The target is a bacterial regulator of the YlbF family. Its binding site is a largely helical surface on which aliphatic and aromatic side chains lie among charged and polar ones.

Target sequence: METIEKCTEALIQAIQESKEYVRFCQVRDAVRMEPGLRQEINDFRRHVFAVQNAQEPLDMYGEQERLCRDYEEFRKNALVHEFLESELRVCRILQRIMADVAGAVDLDEQEVI

Starting minibinder, 64 residues: MMSARERRIAYLVRQILRLIEEKERELAELRRGARSEEDEARIRFEEPPGNIQFLALLRELRAA

Co-folded model of the target and the binder:
């Protein structure tokens, strides 16, 4: 069996068994049981994404402040809070793995042909 | 010779790594300056939006 392939399978299994991923799945399933909650989370995320990726200042002092306040109010719902927190923790695991793997190898990629 | 798919994947991985570095730097700066509850609320607001950008790139990577 190819050693890289075997280690990759082990890494995937470790991620799937991690407390972070298990918790996210539990919270995700709980969110799905609340009518309309997943859609509310998605709608809020789309709005935040649009505001932060705008090429122009839409309303530097008003809209961002309102959005920050709305976010804090939205997070007072315990299930919303746990969804956003558990998702972030899983993403951090993936990001660290990607950075570590890429950092372990020097492909001289700054030399573009 | 790398295939078009391999070139697309390499590009997306590079963009993800750049995003990770930039976001970690930005959050570290915010945390160093935090002095009030208002500052902490701003930090909480900034963490998930950077995560949204990562998730968008991850979706593109899975489609490649």
């Amino acid at each position: 069996m190819e050693t890289i392939e075997k280690c990759t399978e082990a890494l995937i299994q470790a991620i799937q068994e991690s407390k972070e991923y298990v918790r996210f799945c539990q919270v995700r399933d709980a969110v799905r049981m609340e009518p309309g909650l997943r859609q509310e989370i998605n709608d809020f995320r789309r709005h935040v994404f649009a505001v932060q990726n705008a090429q122009e200042p839409l309303d530097m002092y008003g809209e961002q402040e309102r959005l920050c306040r709305d976010y804090e109010e939205f997070r007072k719902n315990a299930l919303v809070h746990e969804f956003l927190e558990s998702e972030l923790r899983v993403c951090r695991i993936l990001q660290r793995i990607m950075a570590d793997v890429a950092g372990a190898v020097d492909l001289d990629e700054q030399e573009v042909i | 010779m790398m295939s078009a798919r391999e070139r697309r994947i390499a590009y997306l991985v590079r963009q993800i790594l750049r995003l990770i570095e930039e976001k970690e730097r930005e959050l570290a700066e915010l945390r160093r300056g935090a002095r009030s509850e208002e500052d902490e609320a701003r930090i909480r607001f900034e963490e998930p939006p950077g995560n949204i950008q990562f998730l968008a790139l991850l979706r593109e990577l899975r489609a490649a």

Every structure described here, and every gain, loss or neutral effect, is a computational estimate rather than a measurement.

At the start, the binder's first helix lays Ile16, Leu17 and Ile20 against a patch formed by target Gln95, Met98, Ala99 and Ala102. Its second helix supplies the other contacts, with Phe45 against target Val48, Leu67, Cys68 and Tyr71, and Phe54 against target Cys91, Gln95 and Met98. Each design makes swaps in the best binder so far, called the reference, and is compared with it.

When introduced into this binder, Arg44Lys, Phe45Met and Phe54Ser are predicted to impair binding. The swaps remove both phenylalanine rings and alter the residue that pairs with target Glu72. No reliable structure emerges, so lost packing is only a plausible explanation.

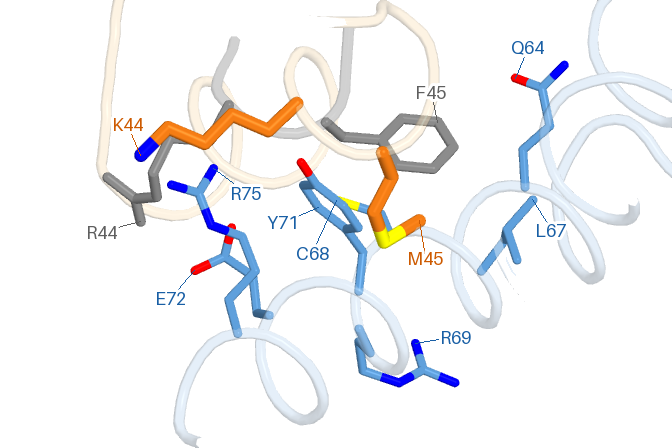
Phe45Met and Arg44Lys are overlaid on the earlier pose, with old side chains gray, new ones orange, and target residues such as Tyr71 and Glu72 blue. In every panel, a dashed line is a polar contact in that particular model; only those that persist from model to model count as bonds in the text.

Our model estimates that Pro48Leu with Ile52Val boosts binding, and this design becomes the reference. In the second helix, leucine keeps proline's contact with target Tyr71 and also reaches target Arg45 and Val48, while valine retains isoleucine's partners. The wider packing may help, as may a new hydrogen bond from the binder's backbone to target Gln52.

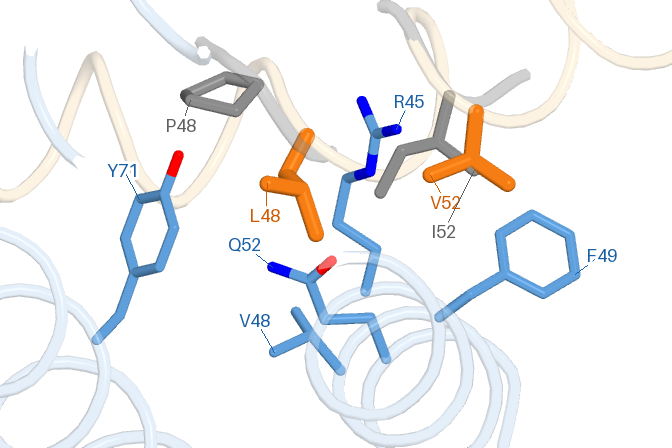
Pro48Leu and Ile52Val appear with target Arg45, Val48, Phe49 and Tyr71.

With Leu48Glu, Asn51Pro, Val52Ile and Glu60Ala, predicted binding weakens. The new glutamate forms a salt bridge to target Arg45 and a hydrogen bond to target Tyr71. These may not repay the cost of stripping water from a charge, and proline may strain the second helix.

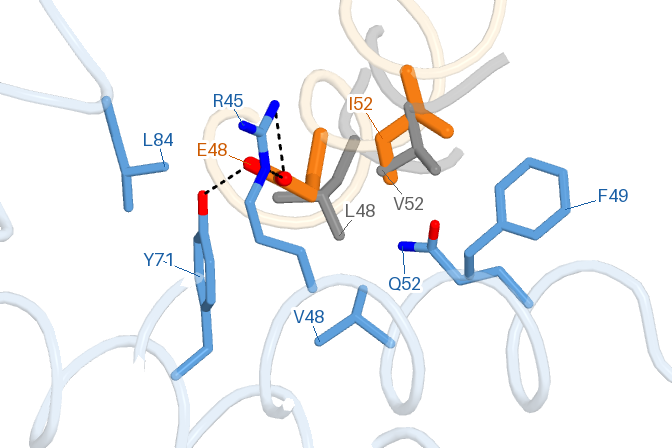
Leu48Glu and Val52Ile are shown with target Arg45, Phe49 and Tyr71.

Introduced together, Glu24Asp, Leu48Asn and Ala64Val improve computed binding and are carried forward. Asn48 trades leucine's partners for target Leu84 and Leu88, and hydrogen-bonds to the target at Glu85 and the Leu84 backbone. The other two new residues make no lasting contact, so this rearrangement is the likeliest cause, though it is not isolated.

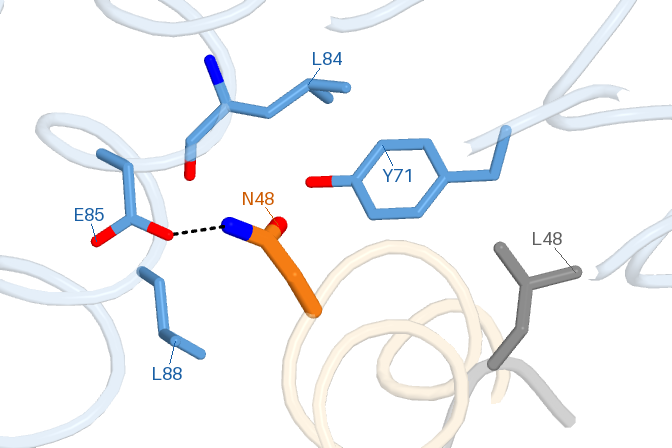
Leu48Asn appears near target Leu84, Glu85 and Leu88, with the old binder overlaid on the new pose.

The model estimates that Pro49Ala alone boosts binding, giving a new reference. Proline's packing against target Phe44 and Tyr71 gives way to a backbone hydrogen bond with target Gln52. Alanine restores an amide hydrogen and suits a helix, which probably helps this segment settle. Neighboring Asn48 loses its hydrogen bonds and now rests on target Tyr71.

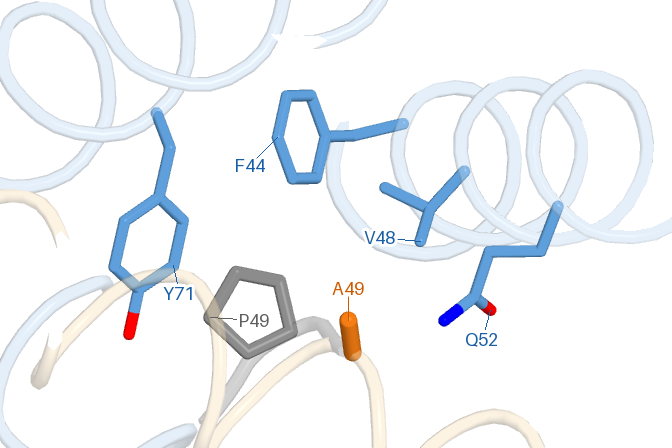
Pro49Ala is shown among target Phe44, Val48, Gln52 and Tyr71.

With Ile16Leu and Phe45Arg, predicted binding weakens sharply. Leu16 still meets target Met98. The arginine gains a salt bridge to target Glu72 but loses the ring's contact with target Leu67, suggesting that an ion pair is a poor substitute for nonpolar packing here.

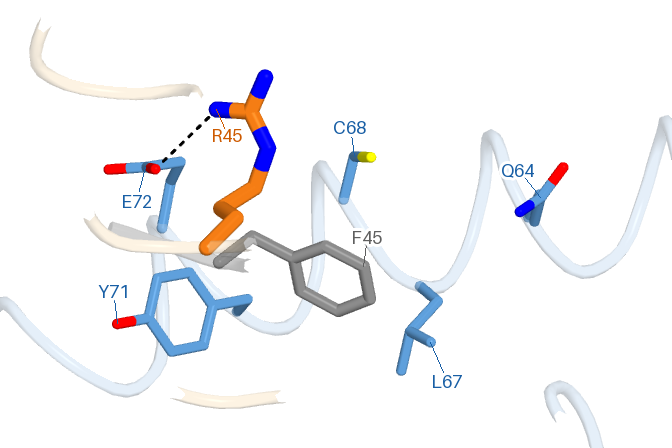
Phe45Arg appears beside target Leu67, Cys68, Tyr71 and Glu72.

When introduced into the reference, Asn48Gln and Asn51Phe are predicted to impair binding. Gln48 adds a hydrogen bond to the backbone of target Leu84, and Phe51 extends beyond target Leu88 and Cys91 to Arg45 and Glu87. These added contacts do not explain the decline.

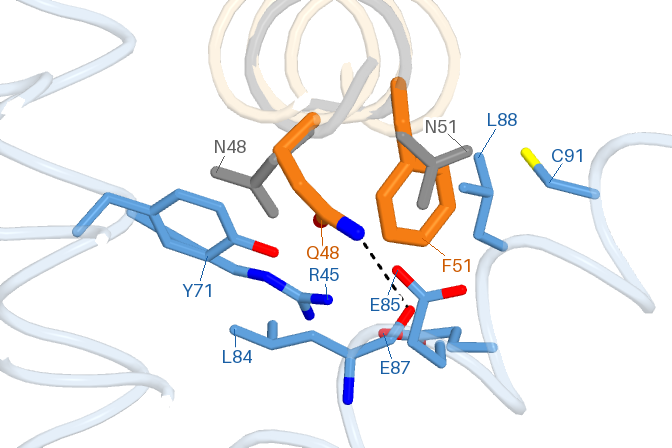
Asn51Phe and Asn48Gln are shown with target Tyr71, Leu84, Leu88 and Cys91.

By the model's estimate, Arg14Ala, Phe45Arg and Glu47Leu greatly diminish binding. In the reference, binder Arg14 has no stable partner, whereas Glu47 lies against target Leu88 and pairs with target Arg92. The variant cannot be placed reliably, but losing both that charge and the Phe45 ring is a likely cause.

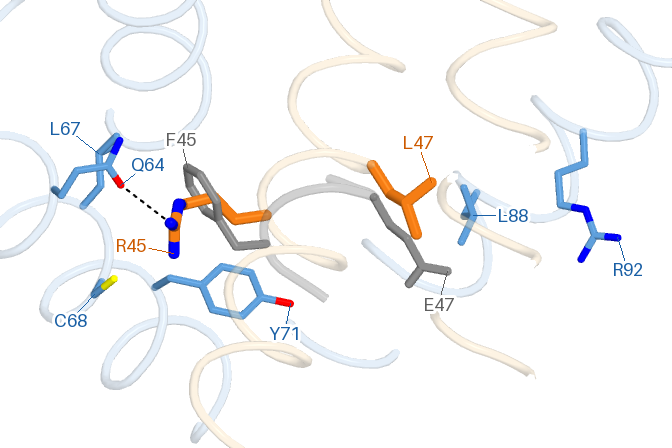
Phe45Arg and Glu47Leu appear with target Leu67, Tyr71, Leu88 and Arg92.

With Arg42Gln, Glu47Ile, Ala49Leu and Phe54Ser, computed binding falls steeply. The replaced side chains supply a hydrogen bond to target Gln64, the salt bridge to target Arg92 and the ring against target Cys91. Without a dependable structure, the loss cannot be divided among the swaps.

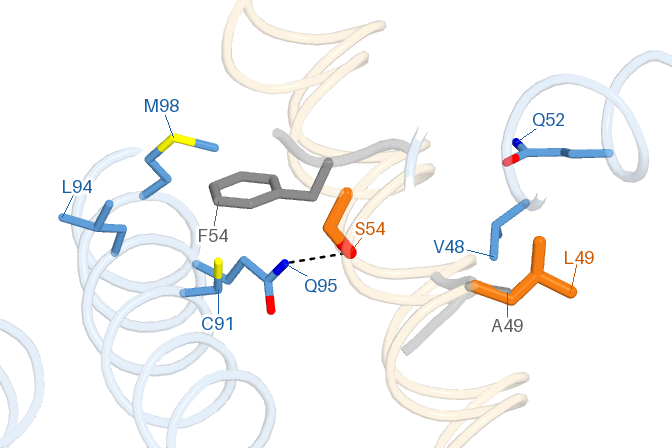
Phe54Ser and Ala49Leu are shown with target Gln52, Cys91 and Gln95.

Placed in the first helix, Leu17Lys and Leu27Phe are expected to impair binding. Leu17 covers target Met98 and Ala102, but lysine only grazes Ala102, and position 27 merely brushes target Arg92 with either side chain. A charge seems ill suited to the nonpolar patch.

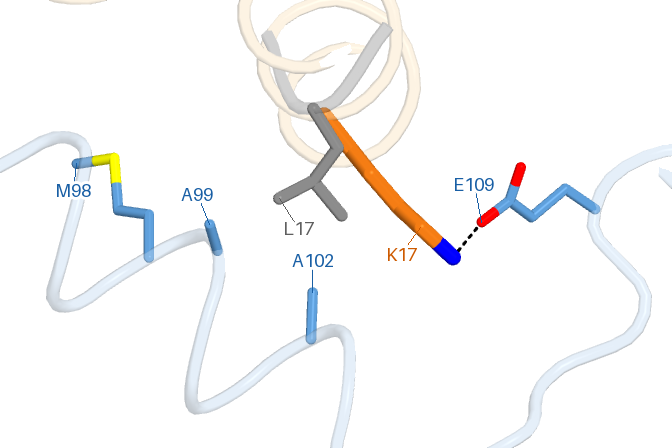
Leu17Lys appears near target Met98, Ala99 and Ala102.

The model estimates that Glu47Lys with Phe54Gln greatly diminishes binding. Lysine stays against target Leu88 but cannot pair with target Arg92. Glutamine hydrogen-bonds to target Gln95 while giving up target Cys91. Either loss could matter.

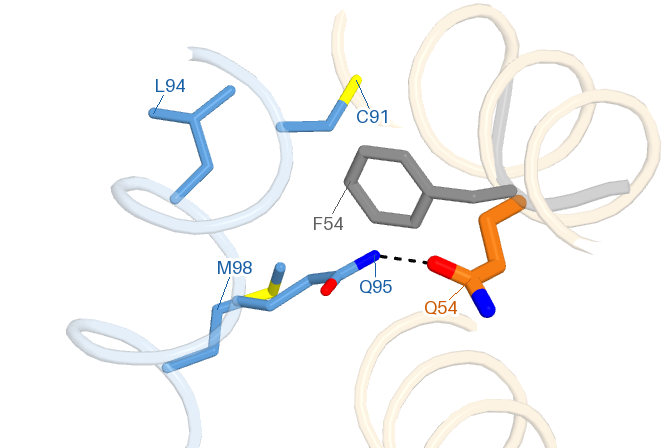
Phe54Gln is shown with target Cys91, Leu94, Gln95 and Met98.

With Ile16Met, Leu17Glu, Asn48Arg and Asn51Ser, predicted binding weakens sharply. Met16 keeps its contact with target Met98, but Glu17 loses its own, and the short Ser51 scarcely reaches target Leu88 and Cys91. A new salt bridge from Arg48 to target Glu87 apparently fails to offset the thinner packing.

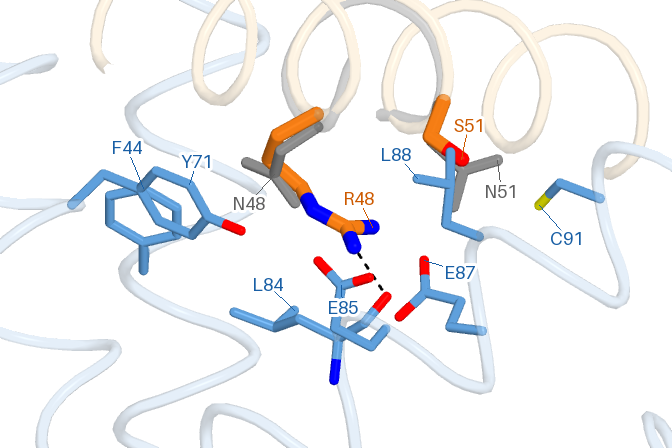
Asn48Arg and Asn51Ser appear with target Leu84, Glu87, Leu88 and Cys91.

Introduced together, Arg44Lys and Phe54Asn severely impair modelled binding. Binder position 44 shifts its salt bridge from target Glu72 to Glu85 and remains near the like charge of target Arg75. Asn54 leaves target Cys91 and hardly meets target Gln95, again pointing to the missing ring.

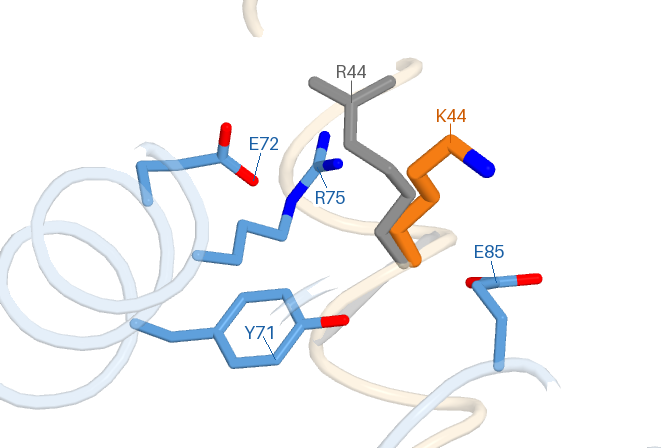
Arg44Lys is shown among target Tyr71, Glu72, Arg75 and Glu85.

Our model estimates that Asn48Phe with Asn51Val leaves binding about the same, so the reference stands. Phe48 adds target Phe44, Arg45, Val48 and Leu84 to its contact with Tyr71, and Val51 adds target Glu87. Binder Arg42, however, loses its hydrogen bond to target Gln64, and the changes may cancel.

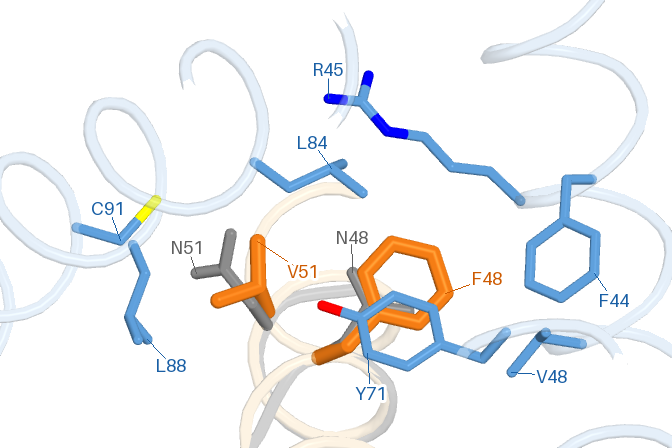
Asn48Phe and Asn51Val appear with target Phe44, Tyr71, Leu84 and Leu88.

With Phe54Leu alone, predicted binding drops steeply. Leucine keeps target Gln95 but no longer reaches target Cys91. Hydrophobicity by itself thus seems insufficient, and the position probably needs the length and flat face of the ring.

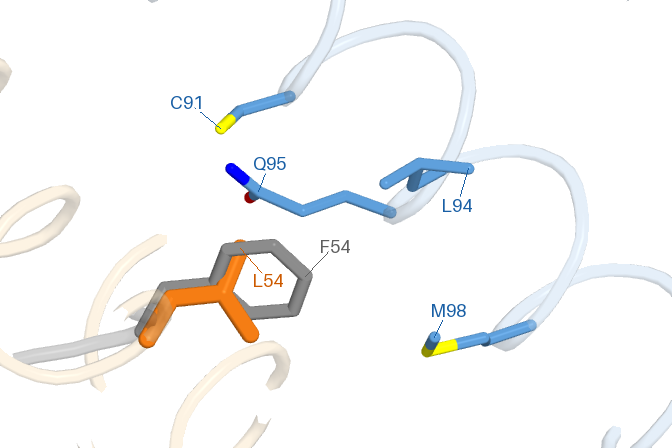
Phe54Leu is shown beside target Cys91, Leu94, Gln95 and Met98.

When introduced into the reference, Arg31Gln, Leu55Tyr and Ala56Glu are predicted to impair binding. Gln31 removes a positive charge near target Arg92, but Tyr55 loses leucine's fit against target Cys91, and Glu56 sets a charge against target Phe49. These second-helix changes may outweigh any relief of repulsion.

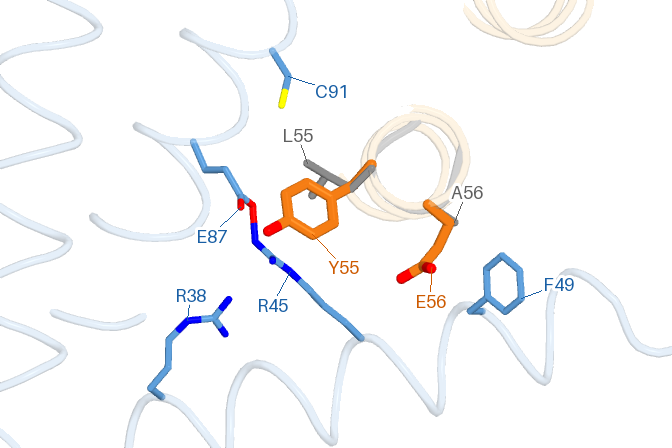
Leu55Tyr and Ala56Glu appear with target Arg45, Phe49, Glu87 and Cys91.

By the model's estimate, Leu17Trp with Ala56Asp diminishes binding. Despite its size, tryptophan keeps only target Ala102 and loses Met98, which suggests a poor match of shape. Aspartate again puts an acid against the ring of target Phe49.

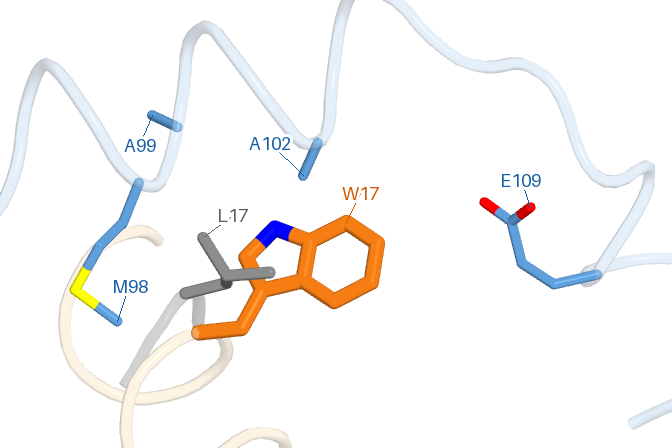
Leu17Trp is shown near target Met98, Ala99 and Ala102.

With Ala4Pro, Asn48Leu, Val52Phe and Arg62Lys, predicted binding improves, and the swaps are kept. Leu48 retains target Tyr71, while Phe52 retains target Arg45 and Val48 and leaves Phe49. Both now reach target Phe44 and Leu84. Since binder positions 4 and 62 have no stable partners, this shared hydrophobic cluster is the probable cause, although neither swap can be credited alone.

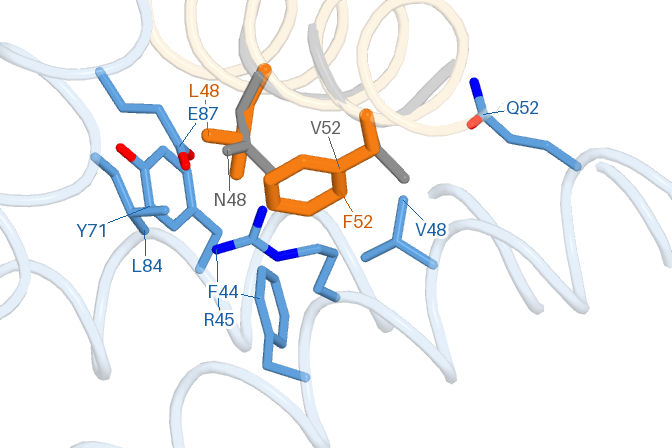
Val52Phe and Asn48Leu appear with target Phe44, Val48, Tyr71 and Leu84.

This last design is the best overall and is predicted to bind far better than the start. It carries Ala4Pro, Glu24Asp, Pro48Leu, Pro49Ala, Ile52Phe, Arg62Lys and Ala64Val.

Final sequence: MMSPRERRIAYLVRQILRLIEEKDRELAELRRGARSEEDEARIRFEELAGNFQFLALLRELKAV

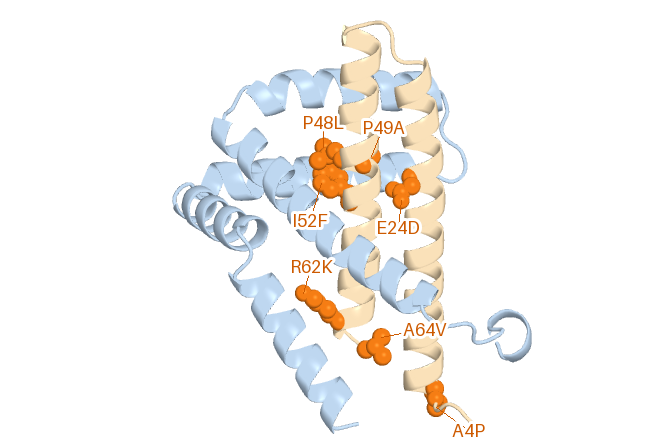
The final complex shows the target in pale blue and the binder in pale orange, with side chains that differ from the start as orange spheres.

The predictions favor a binder whose second helix presents well-fitted nonpolar side chains. The firmest evidence supports phenylalanine at 54, against target Cys91 and Gln95, and alanine over proline at 49. Combined swaps support Phe45 against target Leu67 and Cys68, and Leu48 with Phe52 against target Phe44 and Leu84, although position 48 also accommodates asparagine or phenylalanine. Around this core, the favored binder keeps Leu17 on target Met98 and Ala102, Asn51 and Leu55 beside target Cys91, and Glu47 paired with target Arg92.

The predictions disfavor smaller side chains at binder position 54 and, less certainly, charges at 17, 45 and 56 or loss of the acid at 47. They also discourage giving up snug nonpolar packing for an extra salt bridge or side-chain hydrogen bond.